# Mutations in a minibinder designed against TRM112-like protein

## The starting design

The starting design was a 65-residue helical minibinder, modelled against the eukaryotic multifunctional methyltransferase subunit TRM112-like protein.

Target sequence: MKLLTHNMLTSHVKGVTKGYPLLIKATEVKVNQLDFNPQFVSRMIPKLEWGALVQAAEDLGYRQDLPGELIADYEQNEEFLKKVHRVLLEVEVMEGCLKCPESGREFPITKGIPNMLLNEDDA

Starting binder sequence: GESFKEIKERLIKEALEKFADVIKNPQYKDFAEDFLAILRGIHDEEILKKMLKKFLDIVKDLLNN

Here is the predicted structure of the unmutated complex.
Amino acid sequence: MKLLTHNMLTSHVKGVTKGYPLLIKATEVKVNQLDFNPQFVSRMIPKLEWGALVQAAEDLGYRQDLPGELIADYEQNEEFLKKVHRVLLEVEVMEGCLKCPESGREFPITKGIPNMLLNEDDA
Amino acid sequence: GESFKEIKERLIKEALEKFADVIKNPQYKDFAEDFLAILRGIHDEEILKKMLKKFLDIVKDLLNN
Repeated sequence: MKLLTHNMLTSHVKGVTKGYPLLIKATEVKVNQLDFNPQFVSRMIPKLEWGALVQAAEDLGYRQDLPGELIADYEQNEEFLKKVHRVLLEVEVMEGCLKCPESGREFPITKGIPNMLLNEDDA
Repeated sequence: GESFKEIKERLIKEALEKFADVIKNPQYKDFAEDFLAILRGIHDEEILKKMLKKFLDIVKDLLNN
């Protein structure tokens, strides 16, 4: 699971209103090298919940790579965009789980894919 | 139930068509495949549509470099 994907995941458990961000409990993480696209990263940043990305980075030990608040004029800051690229796209949770902070529901991550399947009783 | 399941499969097929060029790019292929796997786990139509709309907006930005 890439952190771009994590940032889009809200709790979809029926009746949950505070199910974001999902807590990350990783047991295996890898870093994949990807080509840096500064235009994509800069367009993605306003679509992100920045606080959720910072919390996810902290859960994975990458907190030092991101400022706690989004910086001004980030489109012109290549050093910042490279750090976001690494944390957002190159860091991958291979094994572990996601936990809804409200319900405590856990969603396993296996081979880099979160299993968001809910039975109808949870929906 | 079954009508939602049919709607979901149709929306996923439409997303696969729009993701075709992204899926061919090794850099973004895993991202698109992960998103599609996640969508299959969603049981609420309004949540599914909301997440799909957000992902398609991202895919558009990927294709417009």

All structures and binding effects described here were computed, and would have to be confirmed by experiment.

The binder met the target mainly through its second and third helices. On the second, Phe31 lay against target Leu4 and Met8, and Ile38 against target Leu9, Pro114 and Met116. On the third, Ile58 and Leu62 covered a hydrophobic patch around target Phe40, while Asp57 and Asp61 formed salt bridges with target Lys47. From a loop, binder Gln27 hydrogen-bonded to the backbone of target Asp35.

Each design introduced mutations into the best binder so far, the parent sequence, and was compared with it.

## Aspartate in place of Glu17

Binder Glu17, in the first helix, made no steady contact with the target. Predicted affinity after the mutation was essentially unchanged, and the parent sequence was kept. Aspartate made no contact either, so shortening this distant side chain probably mattered little.

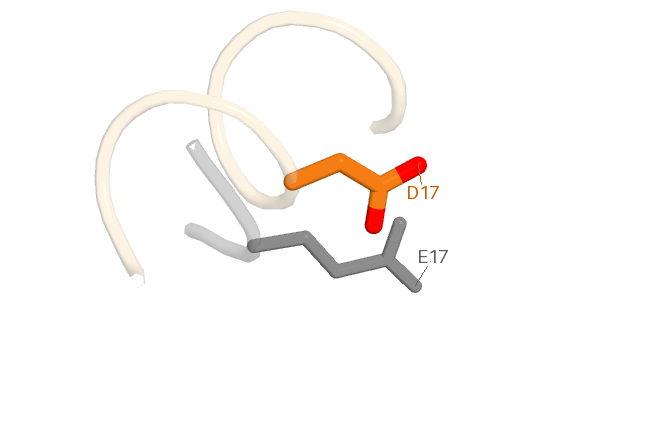
Aspartate in place of Glu17, with the old side chain gray and the new one orange; target residues, blue in the close-ups, are too distant to appear. Only one of the repeated predictions is pictured each time, with dashes for its possible hydrogen bonds; some don't hold up in repeat predictions, and the text doesn't count them.

## Tyrosine in place of Ala37, leucine in place of Ile38, alanine in place of Asp61

Binder Ala37 grazed target Ile113, Ile38 met target Leu9, Pro114 and Met116, and Asp61 engaged target Arg43 and Lys47. Modelled binding was about the same, so nothing was carried forward. The tyrosine packed against Ile113, but the leucine lost Met116 and both salt bridges to Lys47 disappeared. Gains and losses may have cancelled.

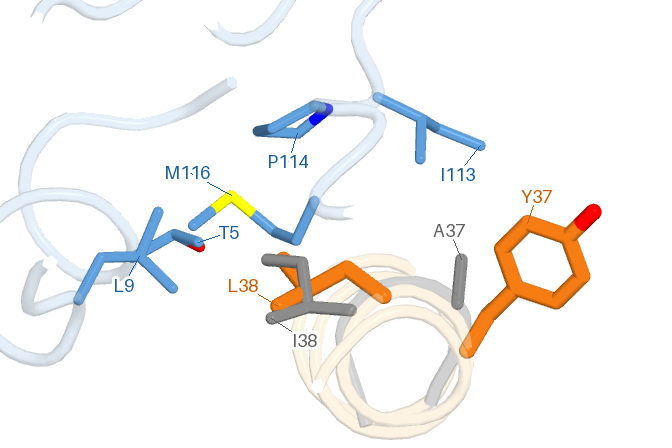
Tyrosine in place of Ala37 and leucine in place of Ile38, near target Leu9, Ile113, Pro114 and Met116.

## Tyrosine in place of Ile38, glutamate in place of Lys54 and Asp57

Binder Ile38 occupied the hydrophobic site at target Pro114, Lys54 rested on target Met8, and Asp57 paired with target Lys47. These mutations loosened the predicted hold, and were discarded. No reliable pose emerged. An aromatic ring may have been too large at position 38, although the charge reversal at 54 could also have contributed.

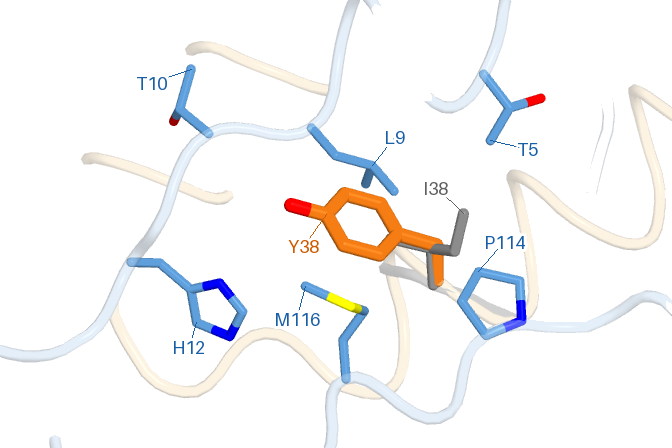
Tyrosine in place of Ile38, overlaid on the parent pose near target Leu9, Pro114 and Met116.

## Histidine in place of Gln27, valine in place of Ile38, lysine in place of Gly41, glutamine in place of Asn65

Binder Gln27 bonded to target Asp35 and Ile38 lay around target Pro114, while Gly41 and Asn65 only brushed the target. Computed affinity was little changed, and the parent sequence stood. The lysine reached target Asn115, but the histidine lost the hydrogen bond and the smaller valine retained only Pro114, perhaps offsetting that gain.

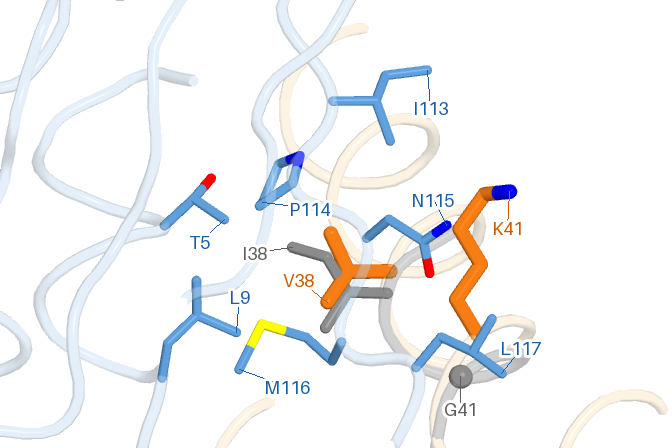
Valine in place of Ile38 and lysine in place of Gly41, near target Pro114, Asn115 and Leu117.

## Phenylalanine in place of Tyr28, histidine in place of Asp30, glutamate in place of Asp61

Binder Tyr28 skimmed target Asn37, Asp30 had no steady partner, and Asp61 contacted target Arg43 and Lys47. Predicted binding stayed much the same, and the mutations were not retained. Neither new ring engaged the target. The longer glutamate bridged to both basic residues, but binder Asp57 lost its bridge to Lys47, suggesting that charge pairing had merely been redistributed.

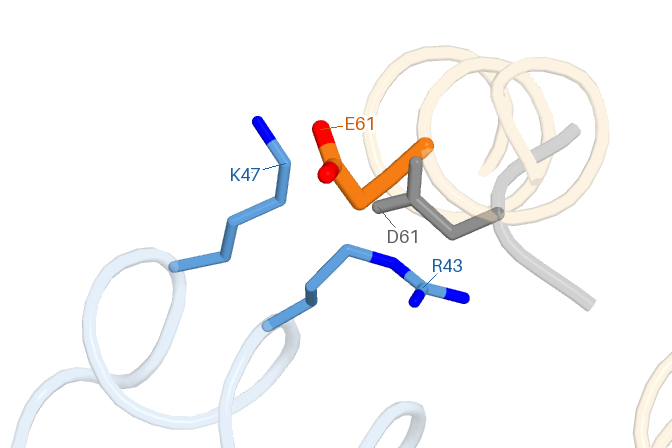
Glutamate in place of Asp61, beside target Arg43 and Lys47.

## Tyrosine in place of Phe35, lysine in place of Gly41, glutamine in place of Asn65

Binder Phe35 had no steady contact, Gly41 lay loosely beside target Met116 and Leu117, and Asn65 grazed target Asn37 and Arg43. The modelled hold became tighter, and this design became the parent sequence.

The tyrosine packed against target Thr5 and Met8. The lysine lay along target Asn115 and Leu117, forming a backbone-to-backbone hydrogen bond with the latter, and the glutamine made a backbone hydrogen bond with target Arg43. Those two mutations had appeared earlier without net benefit, so their value may have depended on the accompanying residues.

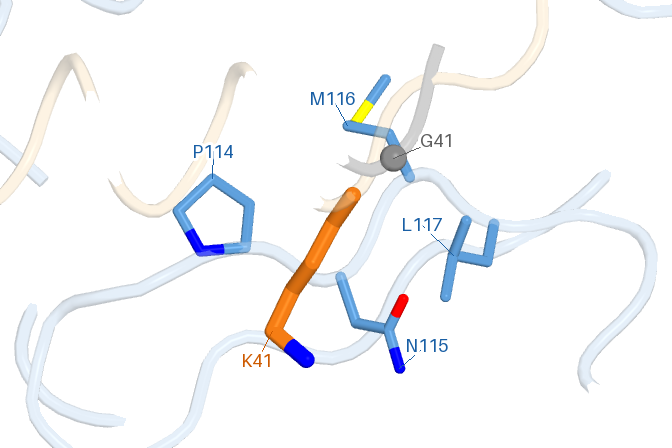
Lysine in place of Gly41, alongside target Asn115, Met116 and Leu117.

## Leucine in place of Ile42

Binder Ile42, in a loop, rested on target Met116. Expected affinity after the mutation was about the same, and isoleucine was kept. Leucine made the same contact, as might be anticipated for an equally large hydrophobic side chain.

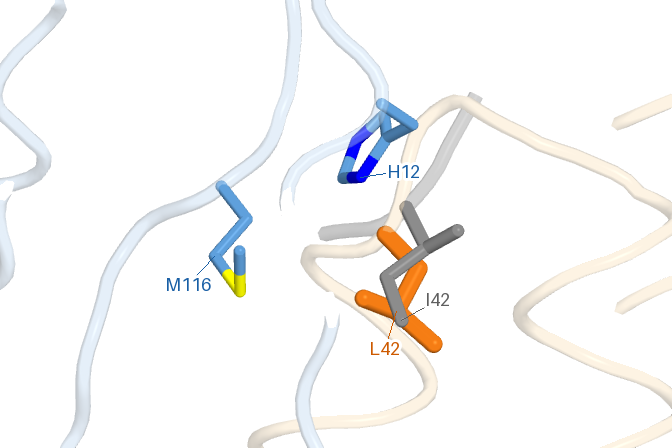
Leucine in place of Ile42, near target His12 and Met116.

## Threonine in place of Tyr28, glutamate in place of Phe31, valine in place of His43

Binder Phe31 packed against target Leu4, whereas Tyr28 and His43 made only glancing contacts. Binding was predicted to be far weaker, and the design was set aside. It could not be placed confidently on the target. A carboxylate against hydrophobic Leu4 was a plausible cause, though it was not tested alone.

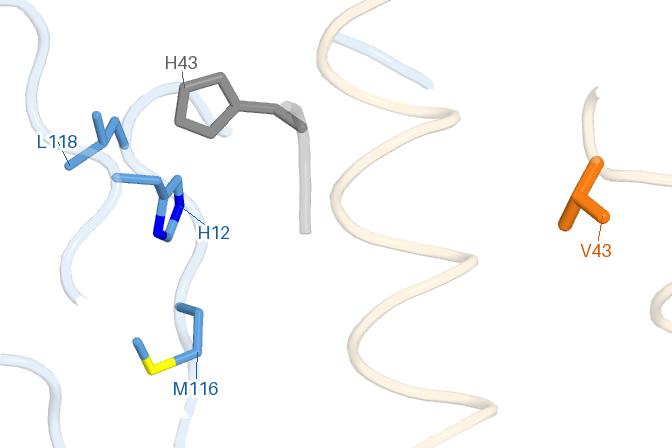
Valine in place of His43, overlaid on the parent pose near target His12, Met116 and Leu118.

## Phenylalanine in place of Lys5, histidine in place of Lys50, tryptophan in place of Asp57, glutamate in place of Asp61

Binder Lys5 and Lys50 lacked steady contacts, and Asp57 now scarcely reached target Lys47. Asp61 paired with that lysine and lay against target Phe40 and Arg43. The computed hold tightened, and all four mutations entered the parent sequence.

The histidine met target His12, and the tryptophan lay against target Lys47, whose long aliphatic stem suits a broad ring. The glutamate bridged to Arg43 and added contact with target Met44, while the phenylalanine stayed clear of the target. Broader packing by the third helix probably helped, but no single mutation could be credited.

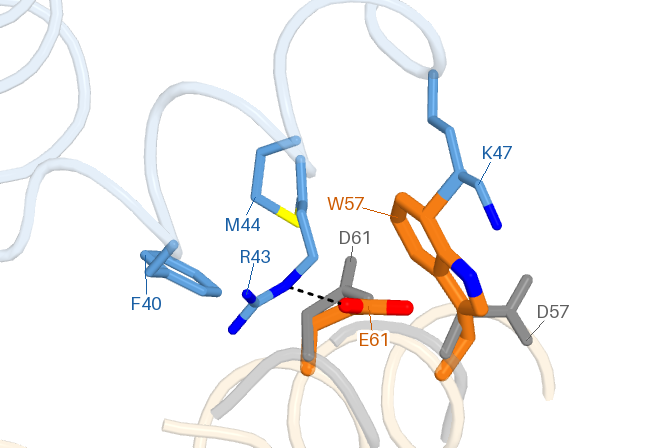
Tryptophan in place of Asp57 and glutamate in place of Asp61, beside target Phe40, Arg43, Met44 and Lys47.

## Asparagine in place of Gln27, valine in place of Phe31, isoleucine in place of Ala37

Binder Gln27 bonded to target Asp35, Phe31 covered target Leu4, and Ala37 sat against target Ile113. Predicted affinity was greatly reduced, leaving the parent sequence in place. The model found no dependable pose. The shorter side chains at 27 and 31 may both have fallen short of their partners.

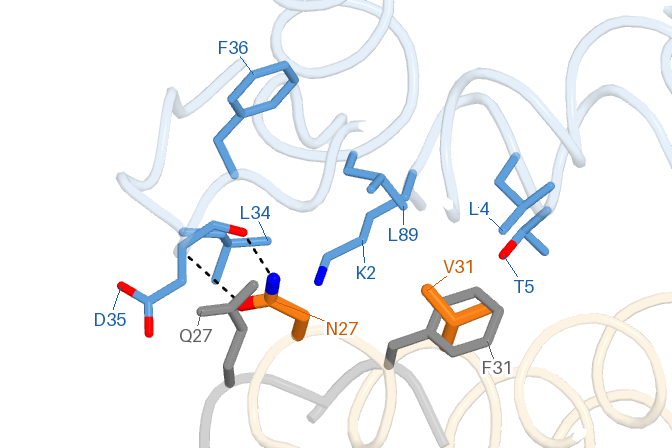
Asparagine in place of Gln27 and valine in place of Phe31, near target Leu4, Leu34 and Asp35.

## Tyrosine in place of Gln27 and Ile58, tryptophan in place of Ile38, histidine in place of Gln65

Binder Gln27 met target Leu34 and Asp35, Ile38 met target Ile113 and Pro114, and Gln65 brushed target Arg43. Ile58 sat among target Leu4, Met8, Phe40 and Met44. Modelled binding was much weaker, and the design was dropped. Its pose was uncertain, but large rings at the closely packed positions 38 and 58 could have held the helices off the target.

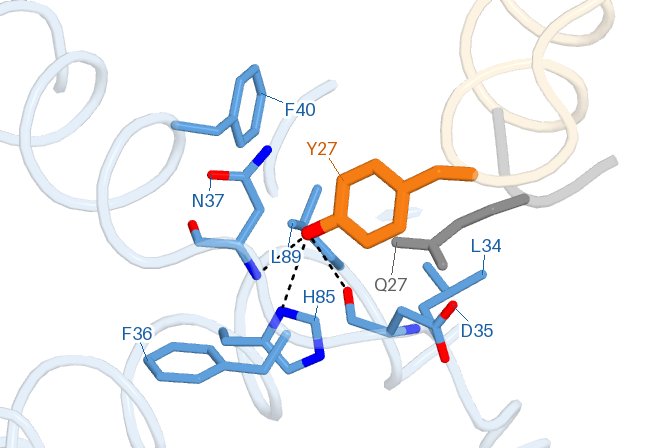
Tyrosine in place of Gln27, near target Leu34, Asp35 and Phe36.

## Arginine in place of Lys41 and Met51, glutamine in place of Glu61

Binder Lys41 followed the target loop from Ile113 to Leu117, Met51 covered target Met8 and Leu9, and Glu61 paired with target Arg43. The predicted hold was far looser, and none of the mutations was kept. No convincing complex was obtained. Placing a charge on the hydrophobic surface beneath position 51 may have been costly, compounded by neutralizing the glutamate.

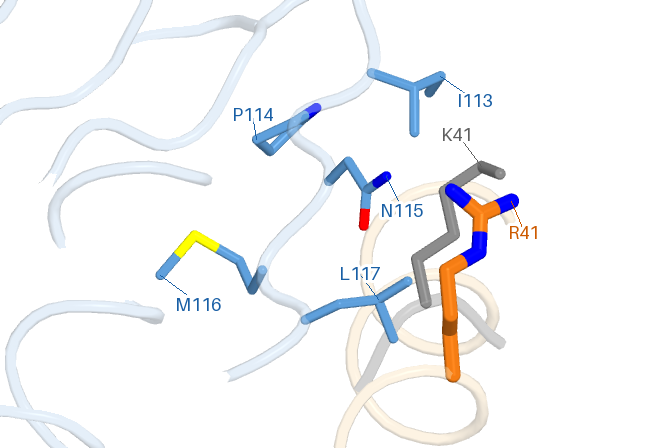
Arginine in place of Lys41, beside target Ile113, Asn115 and Leu117.

## Leucine in place of Tyr35

Binder Tyr35, in the second helix, packed against target Thr5 and Met8. Computed affinity after this single mutation was greatly improved, and the design became the parent sequence.

Leucine itself only grazed Thr5. Elsewhere, binder Phe31 gained target Lys2 and binder Asn64 gained target Arg43, while binder Ile38 and Lys41 lost some contacts. These shifts did not readily explain so large a gain. A smaller, still hydrophobic side chain may have let the helices settle more comfortably.

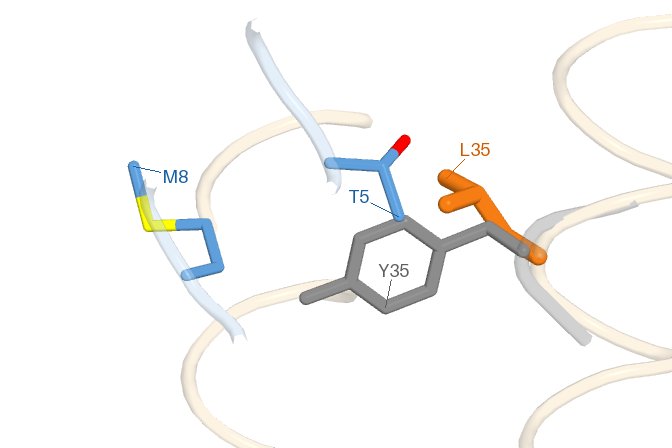
Leucine in place of Tyr35, beside target Thr5 and Met8.

## Tryptophan in place of Tyr28, histidine in place of Phe55, aspartate in place of Glu61, isoleucine in place of Leu62

Binder Tyr28 now hydrogen-bonded to target Asn37, and Phe55 skimmed target Thr5 and Met8. Glu61 engaged target Phe40, Arg43 and Met44, and Leu62 rested on Phe40. Binding was expected to be far weaker, so the parent sequence remained.

The tryptophan reached target Phe40 and Leu89, the histidine met Met8, and the isoleucine kept Phe40. The aspartate bridged to target Arg43 and Lys47 but gave up its packing, and binder Asn64 lost Arg43. The added contacts apparently could not compensate for a disturbed fit.

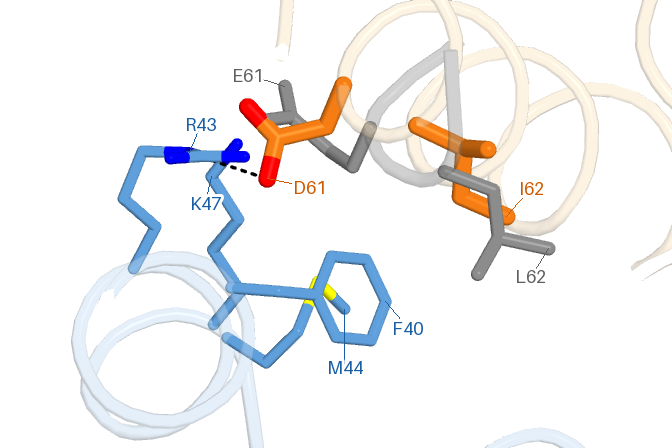
Aspartate in place of Glu61 and isoleucine in place of Leu62, near target Phe40, Arg43 and Lys47.

## Asparagine in place of Leu35, glycine in place of Ile38, serine in place of Ile47, aspartate in place of Trp57

Binder Leu35 grazed target Thr5, Ile38 packed against target Pro114, Ile47 against target His12 and Leu118, and Trp57 against target Met44 and Lys47. The modelled hold loosened sharply, and the mutations were abandoned. Asparagine and serine hydrogen-bonded to Thr5 and His12 respectively, but glycine and aspartate made little or no contact. The new bonds were probably a poor exchange for so much hydrophobic surface.

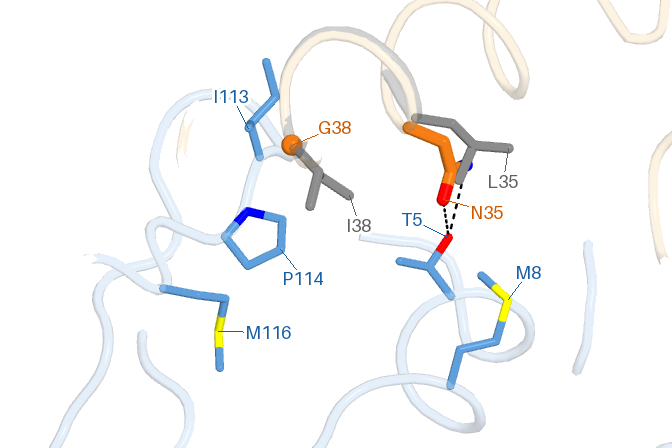
Asparagine in place of Leu35 and glycine in place of Ile38, near target Thr5, Ile113 and Pro114.

## Phenylalanine in place of Leu62

Binder Leu62, near the end of the third helix, lay against target Phe40. Predicted affinity fell steeply, and leucine was retained. The ring touched target Leu4 as well as Phe40, but binder Trp57 lost target Met44 and binder Asn64 lost its packing against target Arg43. The extra bulk may have displaced the helix.

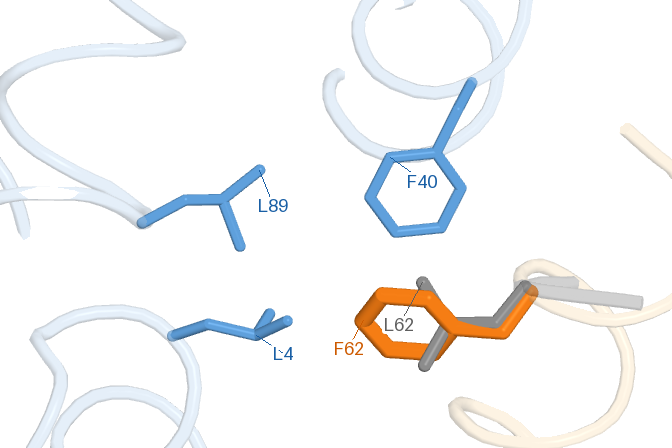
Phenylalanine in place of Leu62, among target Leu4, Phe40 and Leu89.

## Arginine in place of Lys54, lysine in place of Ile58, histidine in place of Leu62

Binder Lys54, Ile58 and Leu62 rested on target Met8, Leu4 and Phe40 respectively. Computed binding was far weaker, and the parent sequence was kept. No trustworthy pose was found. Charged or polar groups at 58 and 62 would likely have shed water without finding partners on this hydrophobic patch.

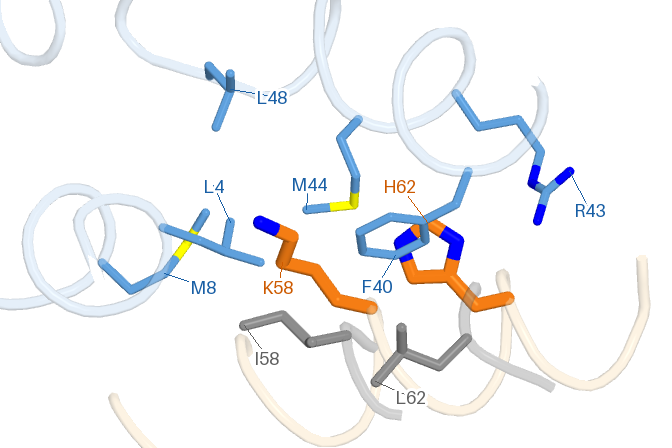
Lysine in place of Ile58 and histidine in place of Leu62, overlaid on the parent pose near target Leu4, Met8 and Phe40.

## Leucine in place of Phe31

Binder Phe31 spanned target Lys2 and Leu4. The mutation loosened the predicted hold, and was not adopted. Leucine kept Lys2 but lost Leu4, suggesting that the reach of the ring mattered, consistent with the earlier designs carrying valine or glutamate here.

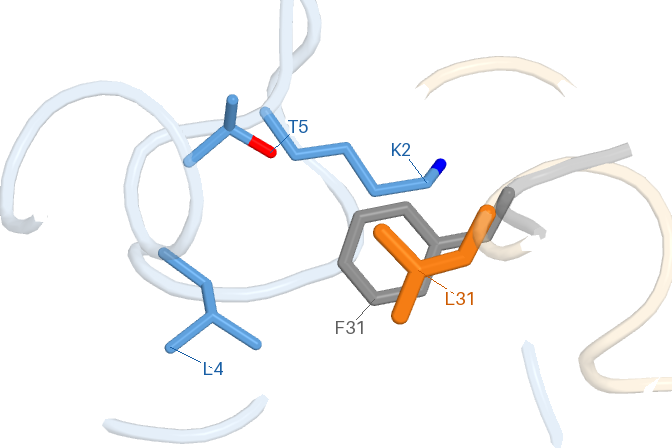
Leucine in place of Phe31, near target Lys2, Leu4 and Thr5.

## The final design and what the predictions favor

The best design overall was the one that introduced leucine in place of Tyr35. It differed from the start at Phe5, Leu35, Lys41, His50, Trp57, Glu61 and Gln65, had a confidently modelled interface, and was predicted to bind far more strongly.

Final binder sequence: GESFFEIKERLIKEALEKFADVIKNPQYKDFAEDLLAILRKIHDEEILKHMLKKFLWIVKELLNQ

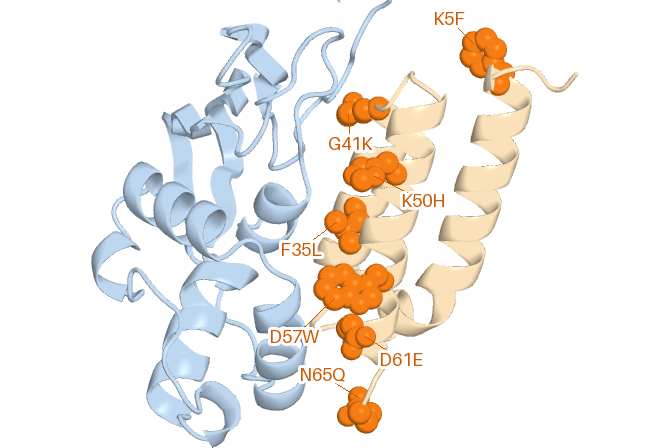
The final complex, with the target pale blue, the binder pale orange and side chains differing from the start as orange spheres.

The predictions favored a closely fitted hydrophobic face against target Leu4, Met8, Leu9, Phe40 and Pro114. Single mutations gave the clearest evidence, favoring phenylalanine over leucine at binder position 31, leucine over tyrosine at 35, and leucine over phenylalanine at 62. Combined mutations suggested medium-sized nonpolar side chains at binder positions 38, 47, 51 and 58.

Around that face, the favored binder placed Lys41 along target Ile113 and Asn115, Trp57 over target Met44 and Lys47, and Glu61 against target Arg43, although none was tested alone. Binder Gln27 and Tyr28 supplied hydrogen bonds at the edge.

The predictions argued against large rings at binder positions 38, 58 and 62, charges on the hydrophobic face, and trading packed side chains for small polar ones. On this target, they favored side chains of fitting size over those that simply touched more residues.